# Side-chain replacements in a minibinder for an endospore appendage protein

The target is the endospore appendages core domain-containing protein from Bacillaceae.

Target sequence: MCNGLSCCSTKNIFQDKVCTTWQVNTPGVITIYTNNIASIVSATGYVKNDTGTDIIVVNFLRGGTVIDTLNVPPQSSVGFSEKLFDEIQVDTTGLPGSVEGEFCITVRYSM

Starting minibinder sequence: STYDYTKEELEEILTSLFIYYANGNPIWKLRLYQVVERMTPENKKYFIRLTKREIKKAKKGKSKKSKLKYKLFKFVLKVVEEN

Predicted structure:
């Protein structure tokens, strides 16, 4: 357990894991993750769409610009490996009613 | 079945279609047909008005973005009017 106190000599790599549920009650966009720290070395995870019938779109952004996109089929999950993003959004624009799912990410970064 | 979109939701739909079209995400076309099928007659009337307004604005522009908007929104208008 080297969290917050370094026991390595040359380079400190930290890893954070976040898992949450997300829900959109009316069609629209929500932010599910924001990066507020230094360069991410790597990030892996998945987005799960628990919605019955509709594909959702997950956007990875840097400085407000979409740099990558996942289309997640209903009742499915899609894994990802990404870097250089500062925000992840779920976009359900045009879908009727509530849309919901899960999100997990493991982020590795150095200080 | 139909869904009664608000005016704000219809505006967001048109913007979202452009974002995905411009980014090369093929979901834009599937989403267009889905939302049009779900629109009430009143929703279609407003959406047609919105789309025509955006076509008019895009026609005056000379940027790559304006040209992409013009192309997309002409297709959108055709789909809405045909369904």
């Amino acid at each position: 357990m080297c969290n917050g106190l370094s026991c390595c000599s040359t380079k400190n790599i930290f890893q954070d894991k976040v898992c949450t549920t997300w829900q959109v009650n009316t069609p629209g966009v929500i932010t599910i993750y924001t990066n507020n720290i230094a360069s991410i070395v790597s990030a892996t995870g998945y987005v799960k769409n628990d919605t019955g019938t509709d594909i959702i779109v997950v956007n990875f952004l840097r400085g407000g610009t979409v740099i990558d996109t996942l289309n997640v089929p209903p009742q499915s999950s899609v894994g990802f490996s990404e870097k250089l993003f500062d925000e992840i959004q779920v976009d359900t624009t045009g879908l009727p009613g509530s849309v919901e799912g899960e999100f997990c990410i493991t982020v590795r970064y150095s200080m | 079945s139909t869904y009664d979109y608000t005016k704000e939701e219809l505006e967001e739909i048109l913007t979202s279609l452009f974002i995905y079209y411009a980014n090369g995400n093929p979901i834009w076309k599937l989403r267009l047909y889905q939302v049009v099928e779900r629109m009430t007659p009143e929703n279609k009337k407003y959406f047609i008005r919105l789309t025509k307004r955006e076509i008019k604005k895009a026609k005056k522009g000379k940027s790559k973005k304006s040209k992409l908007k013009y192309k997309l929104f002409k297709f959108v208008l055709k789909v809405v009017e045909e369904n």

All structures and binding effects described here are computational predictions, with no experimental measurements behind them.

## Step 1: Q34F

Q34F, in the binder's helix 2, reduces predicted binding. The glutamine only grazes the target's D54 and L95, whereas phenylalanine rests against these and P96. Nearby, binder R38 loses its salt bridge to target D54, and binder R31 trades its contacts with target I55 and L95 for D91. The ring may cost more by disturbing these arginines than it earns in packing. The starting design remains the current lead.

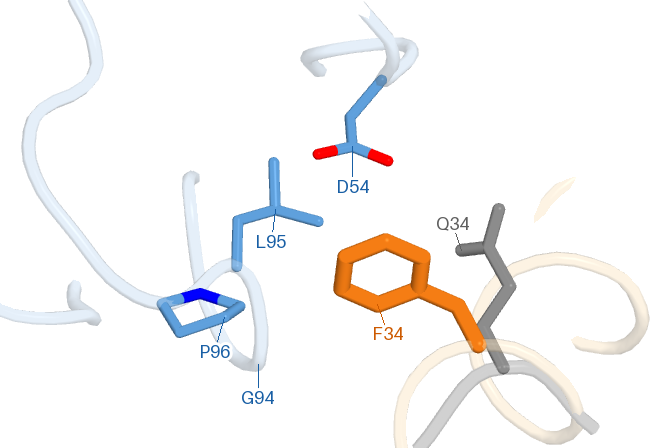
Q34F beside target D54, G94, L95 and P96, with the old side chain in gray, the new one in orange and target residues in blue. Dashes in these pictures mark polar contacts in a single prediction; the text counts only contacts that most of the models share.

## Step 2: N25L

With N25L, in the loop between helices 1 and 2, the design ranks lower. A hydrogen bond to target N71 gives way to nonpolar contact with target V66 and T69. Binder I27 leaves target I55, and binder R31 again moves from target I55 and L95 to D91. The new packing appears not to repay the lost bond and the rearrangement, so N25 stays.

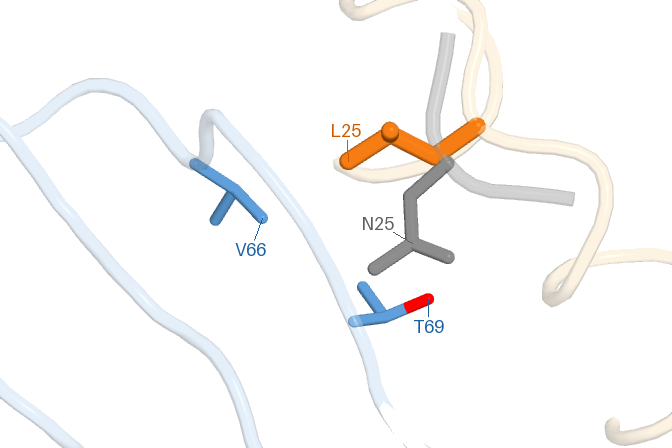
N25L with target V66 and T69, the old binder superimposed on the new pose.

## Step 3: N23D

Predicted binding is essentially unchanged by N23D in helix 1. The asparagine just brushes target V66, and aspartate finds no lasting partner. There seems to be little to lose at this position, and the replacement is not kept.

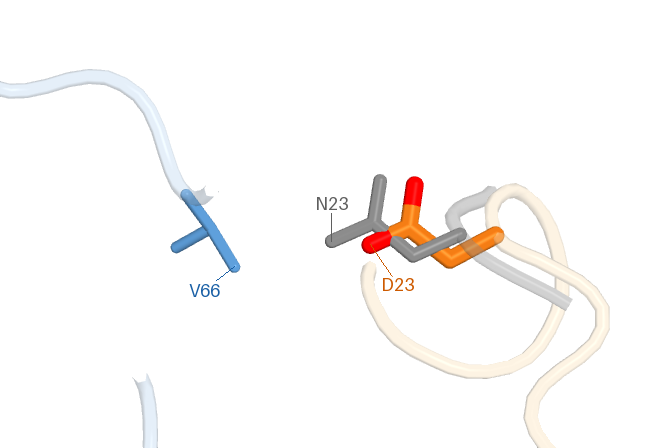
N23D next to target V66.

## Step 4: Y20W

Y20W, in helix 1, is predicted to boost binding greatly. Tryptophan lies against target V57 and D91 as tyrosine does, but gives up the hydrogen bonds to target N59 and D91. The additions come along the helix: binder S16 now hydrogen-bonds to target D91 and T93, and binder I13 meets T93.

One reading is that satisfying the tyrosine hydroxyl holds the helix in a position less suited to its neighbors. This variant becomes the current lead.

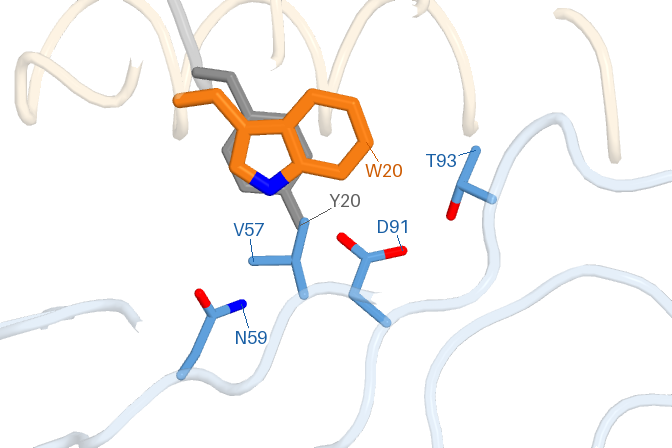
Y20W among target V57, N59, D91 and T93.

## Step 5: Y3Q

Y3Q, in the binder's N-terminal loop, leaves predicted affinity about where it is. Tyrosine touches target P27 and P96, while glutamine retains only P96. Binder E9 also parts from target P27, and binder R31 from target G94. These packing contacts look dispensable, but with no predicted gain the current lead keeps Y3.

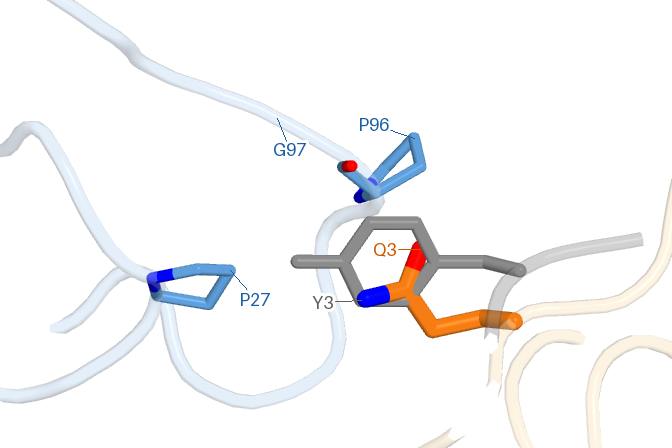
Y3Q near target P27, P96 and G97.

## Step 6: S16Y

Predicted affinity decreases with S16Y in helix 1. Tyrosine spreads over target V29, D91 and T93 but lacks serine's hydrogen bonds to D91 and T93. Binder W20 gains contacts with those same residues, while binder Y3, I13 and I19 each lose some packing. A small hydroxyl side chain probably fits this close, polar spot better than a bulky ring, and S16 is retained.

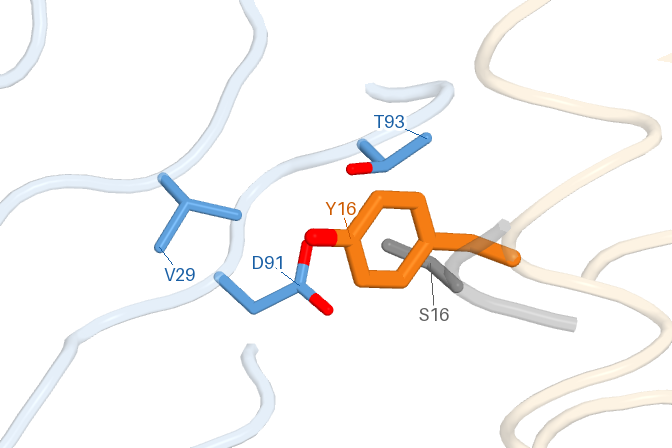
S16Y with target V29, D91 and T93.

## Step 7: R31E

R31E, in helix 2, brings a large predicted loss. In the current lead, arginine hydrogen-bonds to the backbone of target I55 and T93 and lies along G94 and L95. With glutamate, the binder cannot be placed reliably, so there are no new contacts to interpret. A carboxylate cannot donate hydrogen bonds to backbone carbonyls, and target D54 and D91 may repel it. The replacement is dropped.

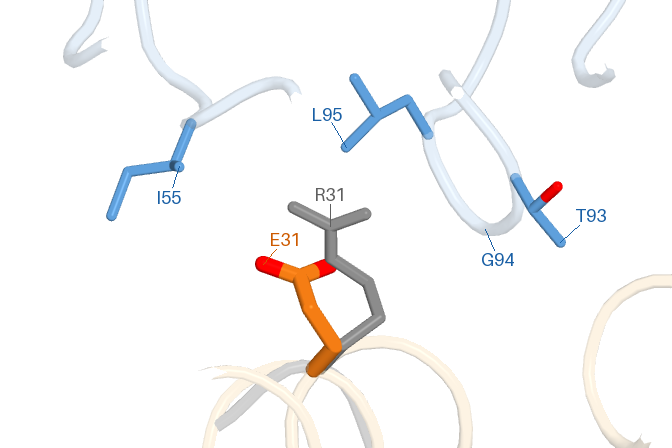
R31E with target I55, T93, G94 and L95, the variant overlaid on the earlier design's pose.

## Step 8: Q34K

Q34K ranks about level with the current lead. Lysine turns a glancing contact between helix 2 and target D54 into a salt bridge. Meanwhile, binder Y3 and E9 lose target P27, and binder I19 loses target V66. Those losses may offset the bridge, or the charge pair may be worth little in competition with water. Q34 stays.

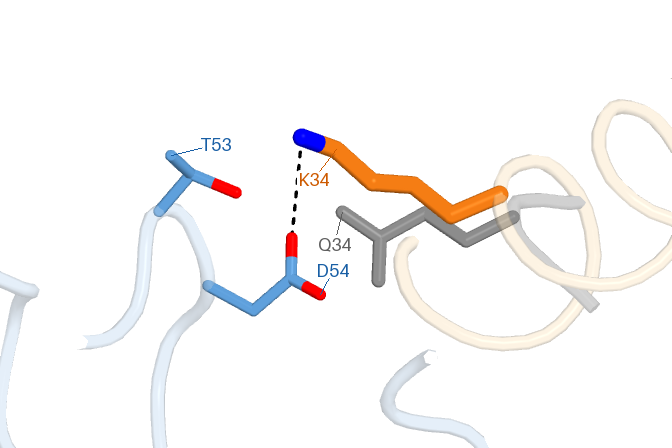
Q34K beside target T53 and D54.

## Step 9: Y3E

Y3E makes no appreciable difference to predicted binding. Like glutamine at this loop position, glutamate holds on to target P96 and lets go of P27. Binder E9 and R31 shed the same packing as in step 5, and binder N23 picks up target T69. Position 3 seems to tolerate aromatic, neutral polar and acidic side chains alike. The current lead stands.

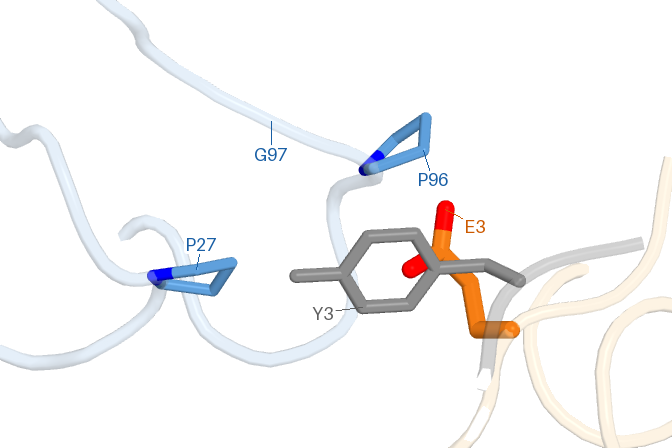
Y3E near target P27, P96 and G97.

## Step 10: R31I

Predicted binding is sharply reduced by R31I, and no dependable bound arrangement emerges. Isoleucine is nonpolar and could in principle sit against target L95, but its short, branched side chain cannot reproduce arginine's bonds to the backbone of target I55 and T93. This suggests that charge repulsion alone does not explain step 7. R31 is kept.

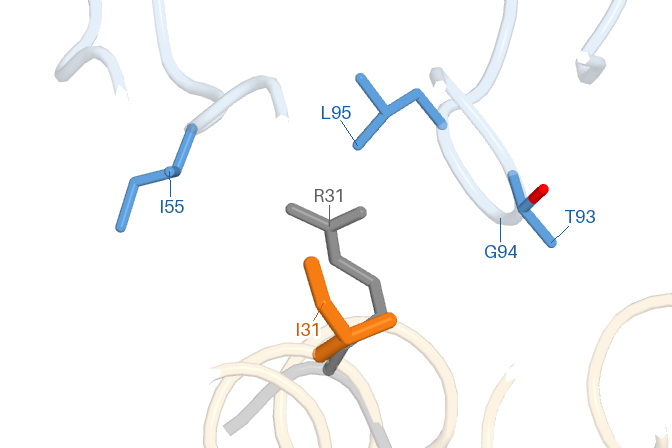
R31I with target I55, T93, G94 and L95.

## Step 11: R38K

R38K, in helix 2, is predicted to diminish binding. Arginine forms a salt bridge with target D54, hydrogen-bonds to the G94 backbone and leans on P96, whereas lysine merely skims P96. Binder S16 also loses its bond to target D91, and binder I19 its contact with target V66. Positive charge is apparently not enough: the longer reach and forked guanidinium group probably let arginine engage several partners together. R38 remains.

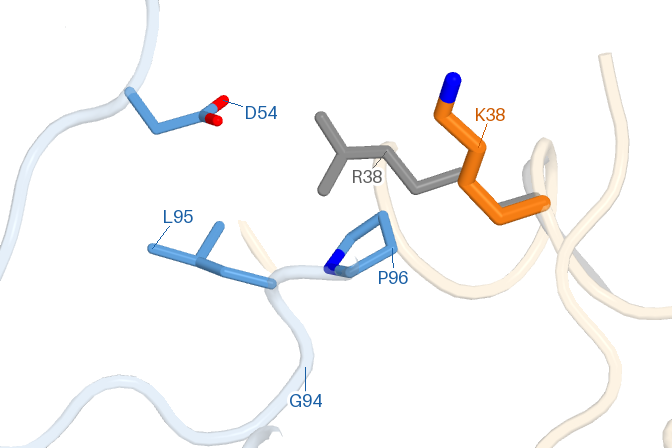
R38K alongside target D54, G94, L95 and P96.

## Step 12: W20Q

With W20Q, predicted affinity holds roughly steady. Glutamine makes only faint contact with target V57 and D91, where tryptophan packs. Binder N23 gains target T69, binder I27 shifts from target V57 to N71, and binder E9 loses target P27. Binder S16 gives up its bond to target T93 but keeps the one to D91.

Since a much smaller side chain does about as well, the predicted gain in step 4 may owe more to removing tyrosine than to adding a larger ring. W20 is carried forward.

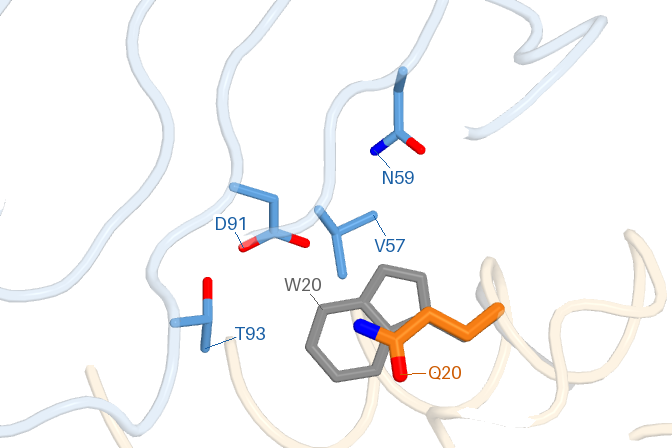
W20Q among target V57, N59, D91 and T93.

## Step 13: Y5D

Y5D, in the N-terminal loop, yields neither a clear predicted gain nor a loss. Tyrosine covers target G94 and hydrogen-bonds to its backbone, while aspartate makes no persistent contact. Binder Y3 also releases target P27 and P96, and binder E9 releases P27. That so much can detach without a clear penalty suggests this loop contributes little. The replacement is not adopted.

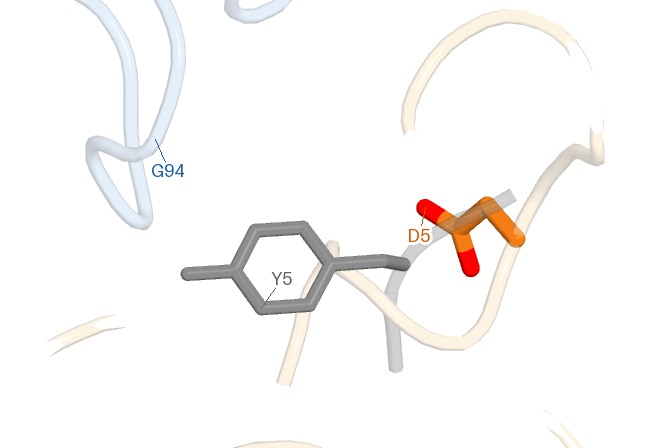
Y5D next to target G94.

## Step 14: N25S

The N25S variant ranks lower than the current lead. Asparagine here hydrogen-bonds to target T69 and N71, but the shorter serine reaches only N71, and binder R31 no longer lies against target G94. Together with the leucine result, this suggests that the loop benefits from the amide's combination of length and polarity. N25 is retained.

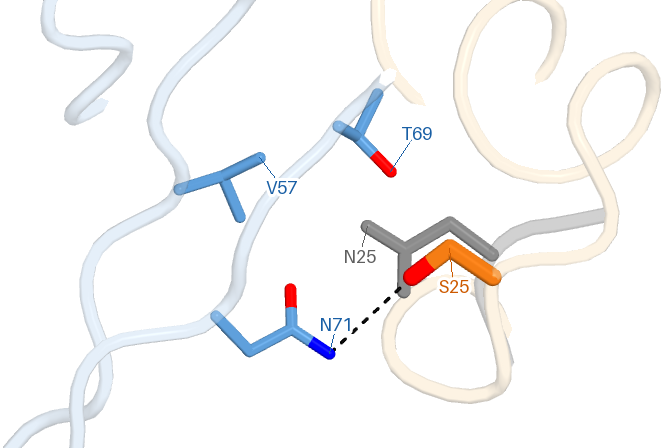
N25S with target V57, T69 and N71.

## Step 15: R31H

Predicted affinity decreases steeply with R31H, and the binder's position on the target again becomes uncertain. Histidine can donate a hydrogen bond, but it is shorter than arginine and mostly neutral, so it probably cannot span the backbone of target I55 and T93. Acidic, nonpolar and aromatic replacements all point to a specific need for arginine, which stays.

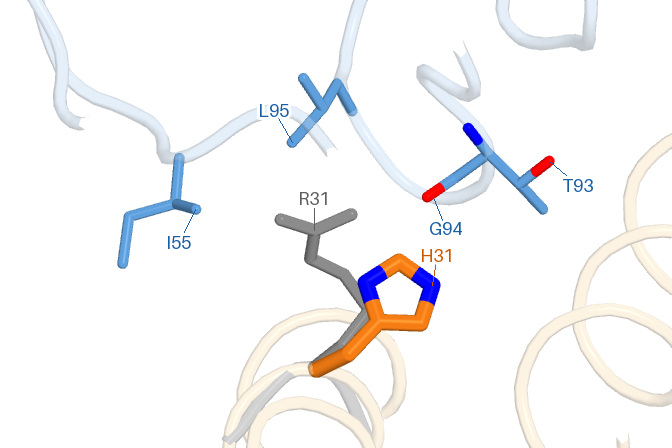
R31H with target I55, T93, G94 and L95, the variant superimposed on the earlier design's pose.

## Step 16: E37F

E37F, in helix 2, improves predicted binding. Neither glutamate nor phenylalanine is in sustained contact with the target, and the only addition is binder N23 settling against target T69, well away from the replacement. The contacts do not explain the result. Removing a negative charge from a binder facing an acidic surface might help, as might altered packing within the binder. The variant becomes the current lead, carrying Y20W and E37F.

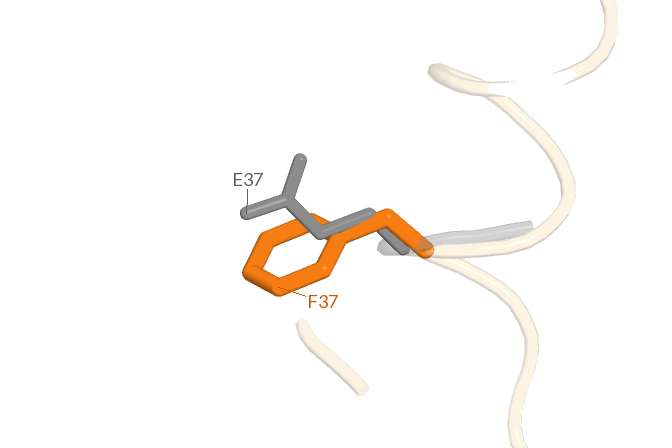
E37F, with no target residue near enough to be drawn.

## Step 17: S16R

S16R produces a predicted loss. Arginine forms a salt bridge with target D91 and presses against D91 and T93, in place of serine's short hydrogen bonds. Along helix 1, binder I13, I19 and N23 lose their respective contacts with target T93, V66 and T69. As with tyrosine, the extra bulk may push the helix away, here despite a complementary charge. The current lead keeps S16.

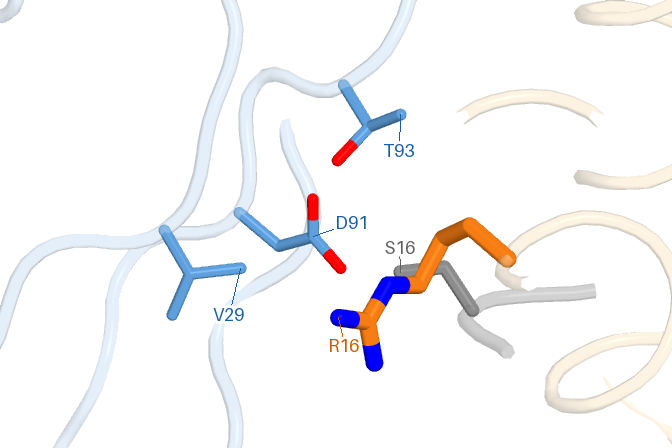
S16R with target V29, D91 and T93.

## Step 18: E12Q

Predicted affinity increases with E12Q in helix 1. Glutamate sits at the fringe of target P27, G28 and T93, whereas glutamine nestles against V29 and T93, although binder I13 loses contact with target G94. A neutral amide is likely easier to shield from water against these uncharged residues than a carboxylate of similar size. The replacement joins the current lead.

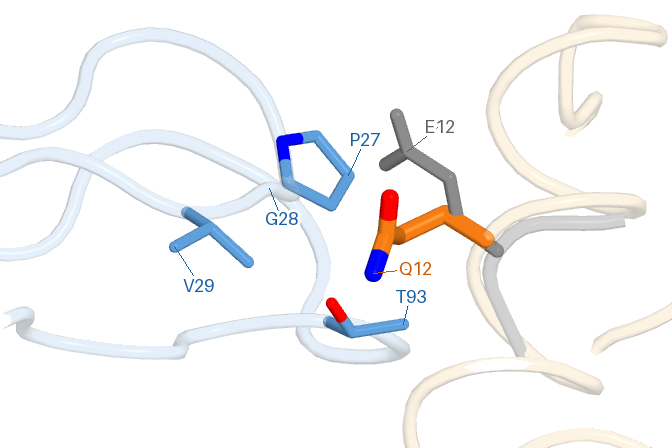
E12Q near target P27, G28, V29 and T93.

## The design with E12Q, Y20W and E37F

The best design overall combines E12Q, Y20W and E37F. It ranks far higher than the start, and its interface is predicted with confidence.

Final sequence: STYDYTKEELEQILTSLFIWYANGNPIWKLRLYQVVFRMTPENKKYFIRLTKREIKKAKKGKSKKSKLKYKLFKFVLKVVEEN

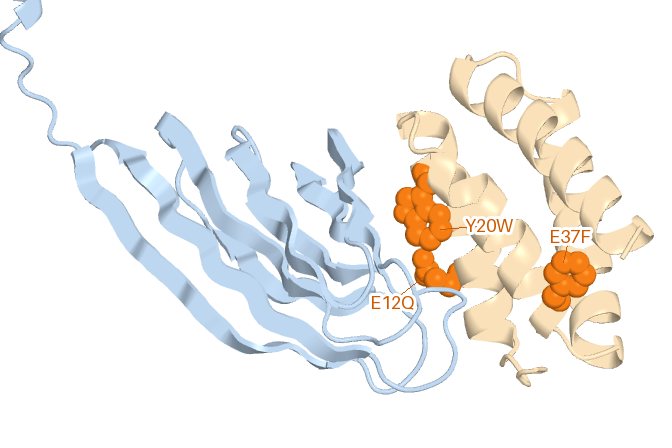
The whole final complex, with the target in pale blue, the binder in pale orange and the side chains changed by E12Q, Y20W and E37F as orange spheres.

## What this target wants from a binder

The predictions favor arginine at binder position 31 above all, bonding to the backbone of target I55 and T93 and lying along G94 and L95. They also favor arginine over lysine at 38, beside target D54, G94 and P96. Asparagine is preferred at 25, where it reaches target T69 and N71, and a small serine at 16, facing target D91 and T93.

Elsewhere on the binder, neutral glutamine is favored over glutamate at 12, against target V29 and T93. At 20, tryptophan ranks far above tyrosine, though glutamine does about as well as tryptophan. Phenylalanine is preferred to glutamate at 37 for reasons that remain unclear. Binder I13, I19, I27 and V35 supply nonpolar packing, but their importance is untested, while positions 3, 5 and 23 tolerate the replacements tried.

The predictions argue against replacing either arginine, putting bulk at 16 or phenylalanine at 34, and exchanging the amide at 25 for a shorter or nonpolar side chain. They favor preserving the hydrogen bonds around the target's D91–G94 stretch over adding packing or a salt bridge that unsettles neighboring contacts.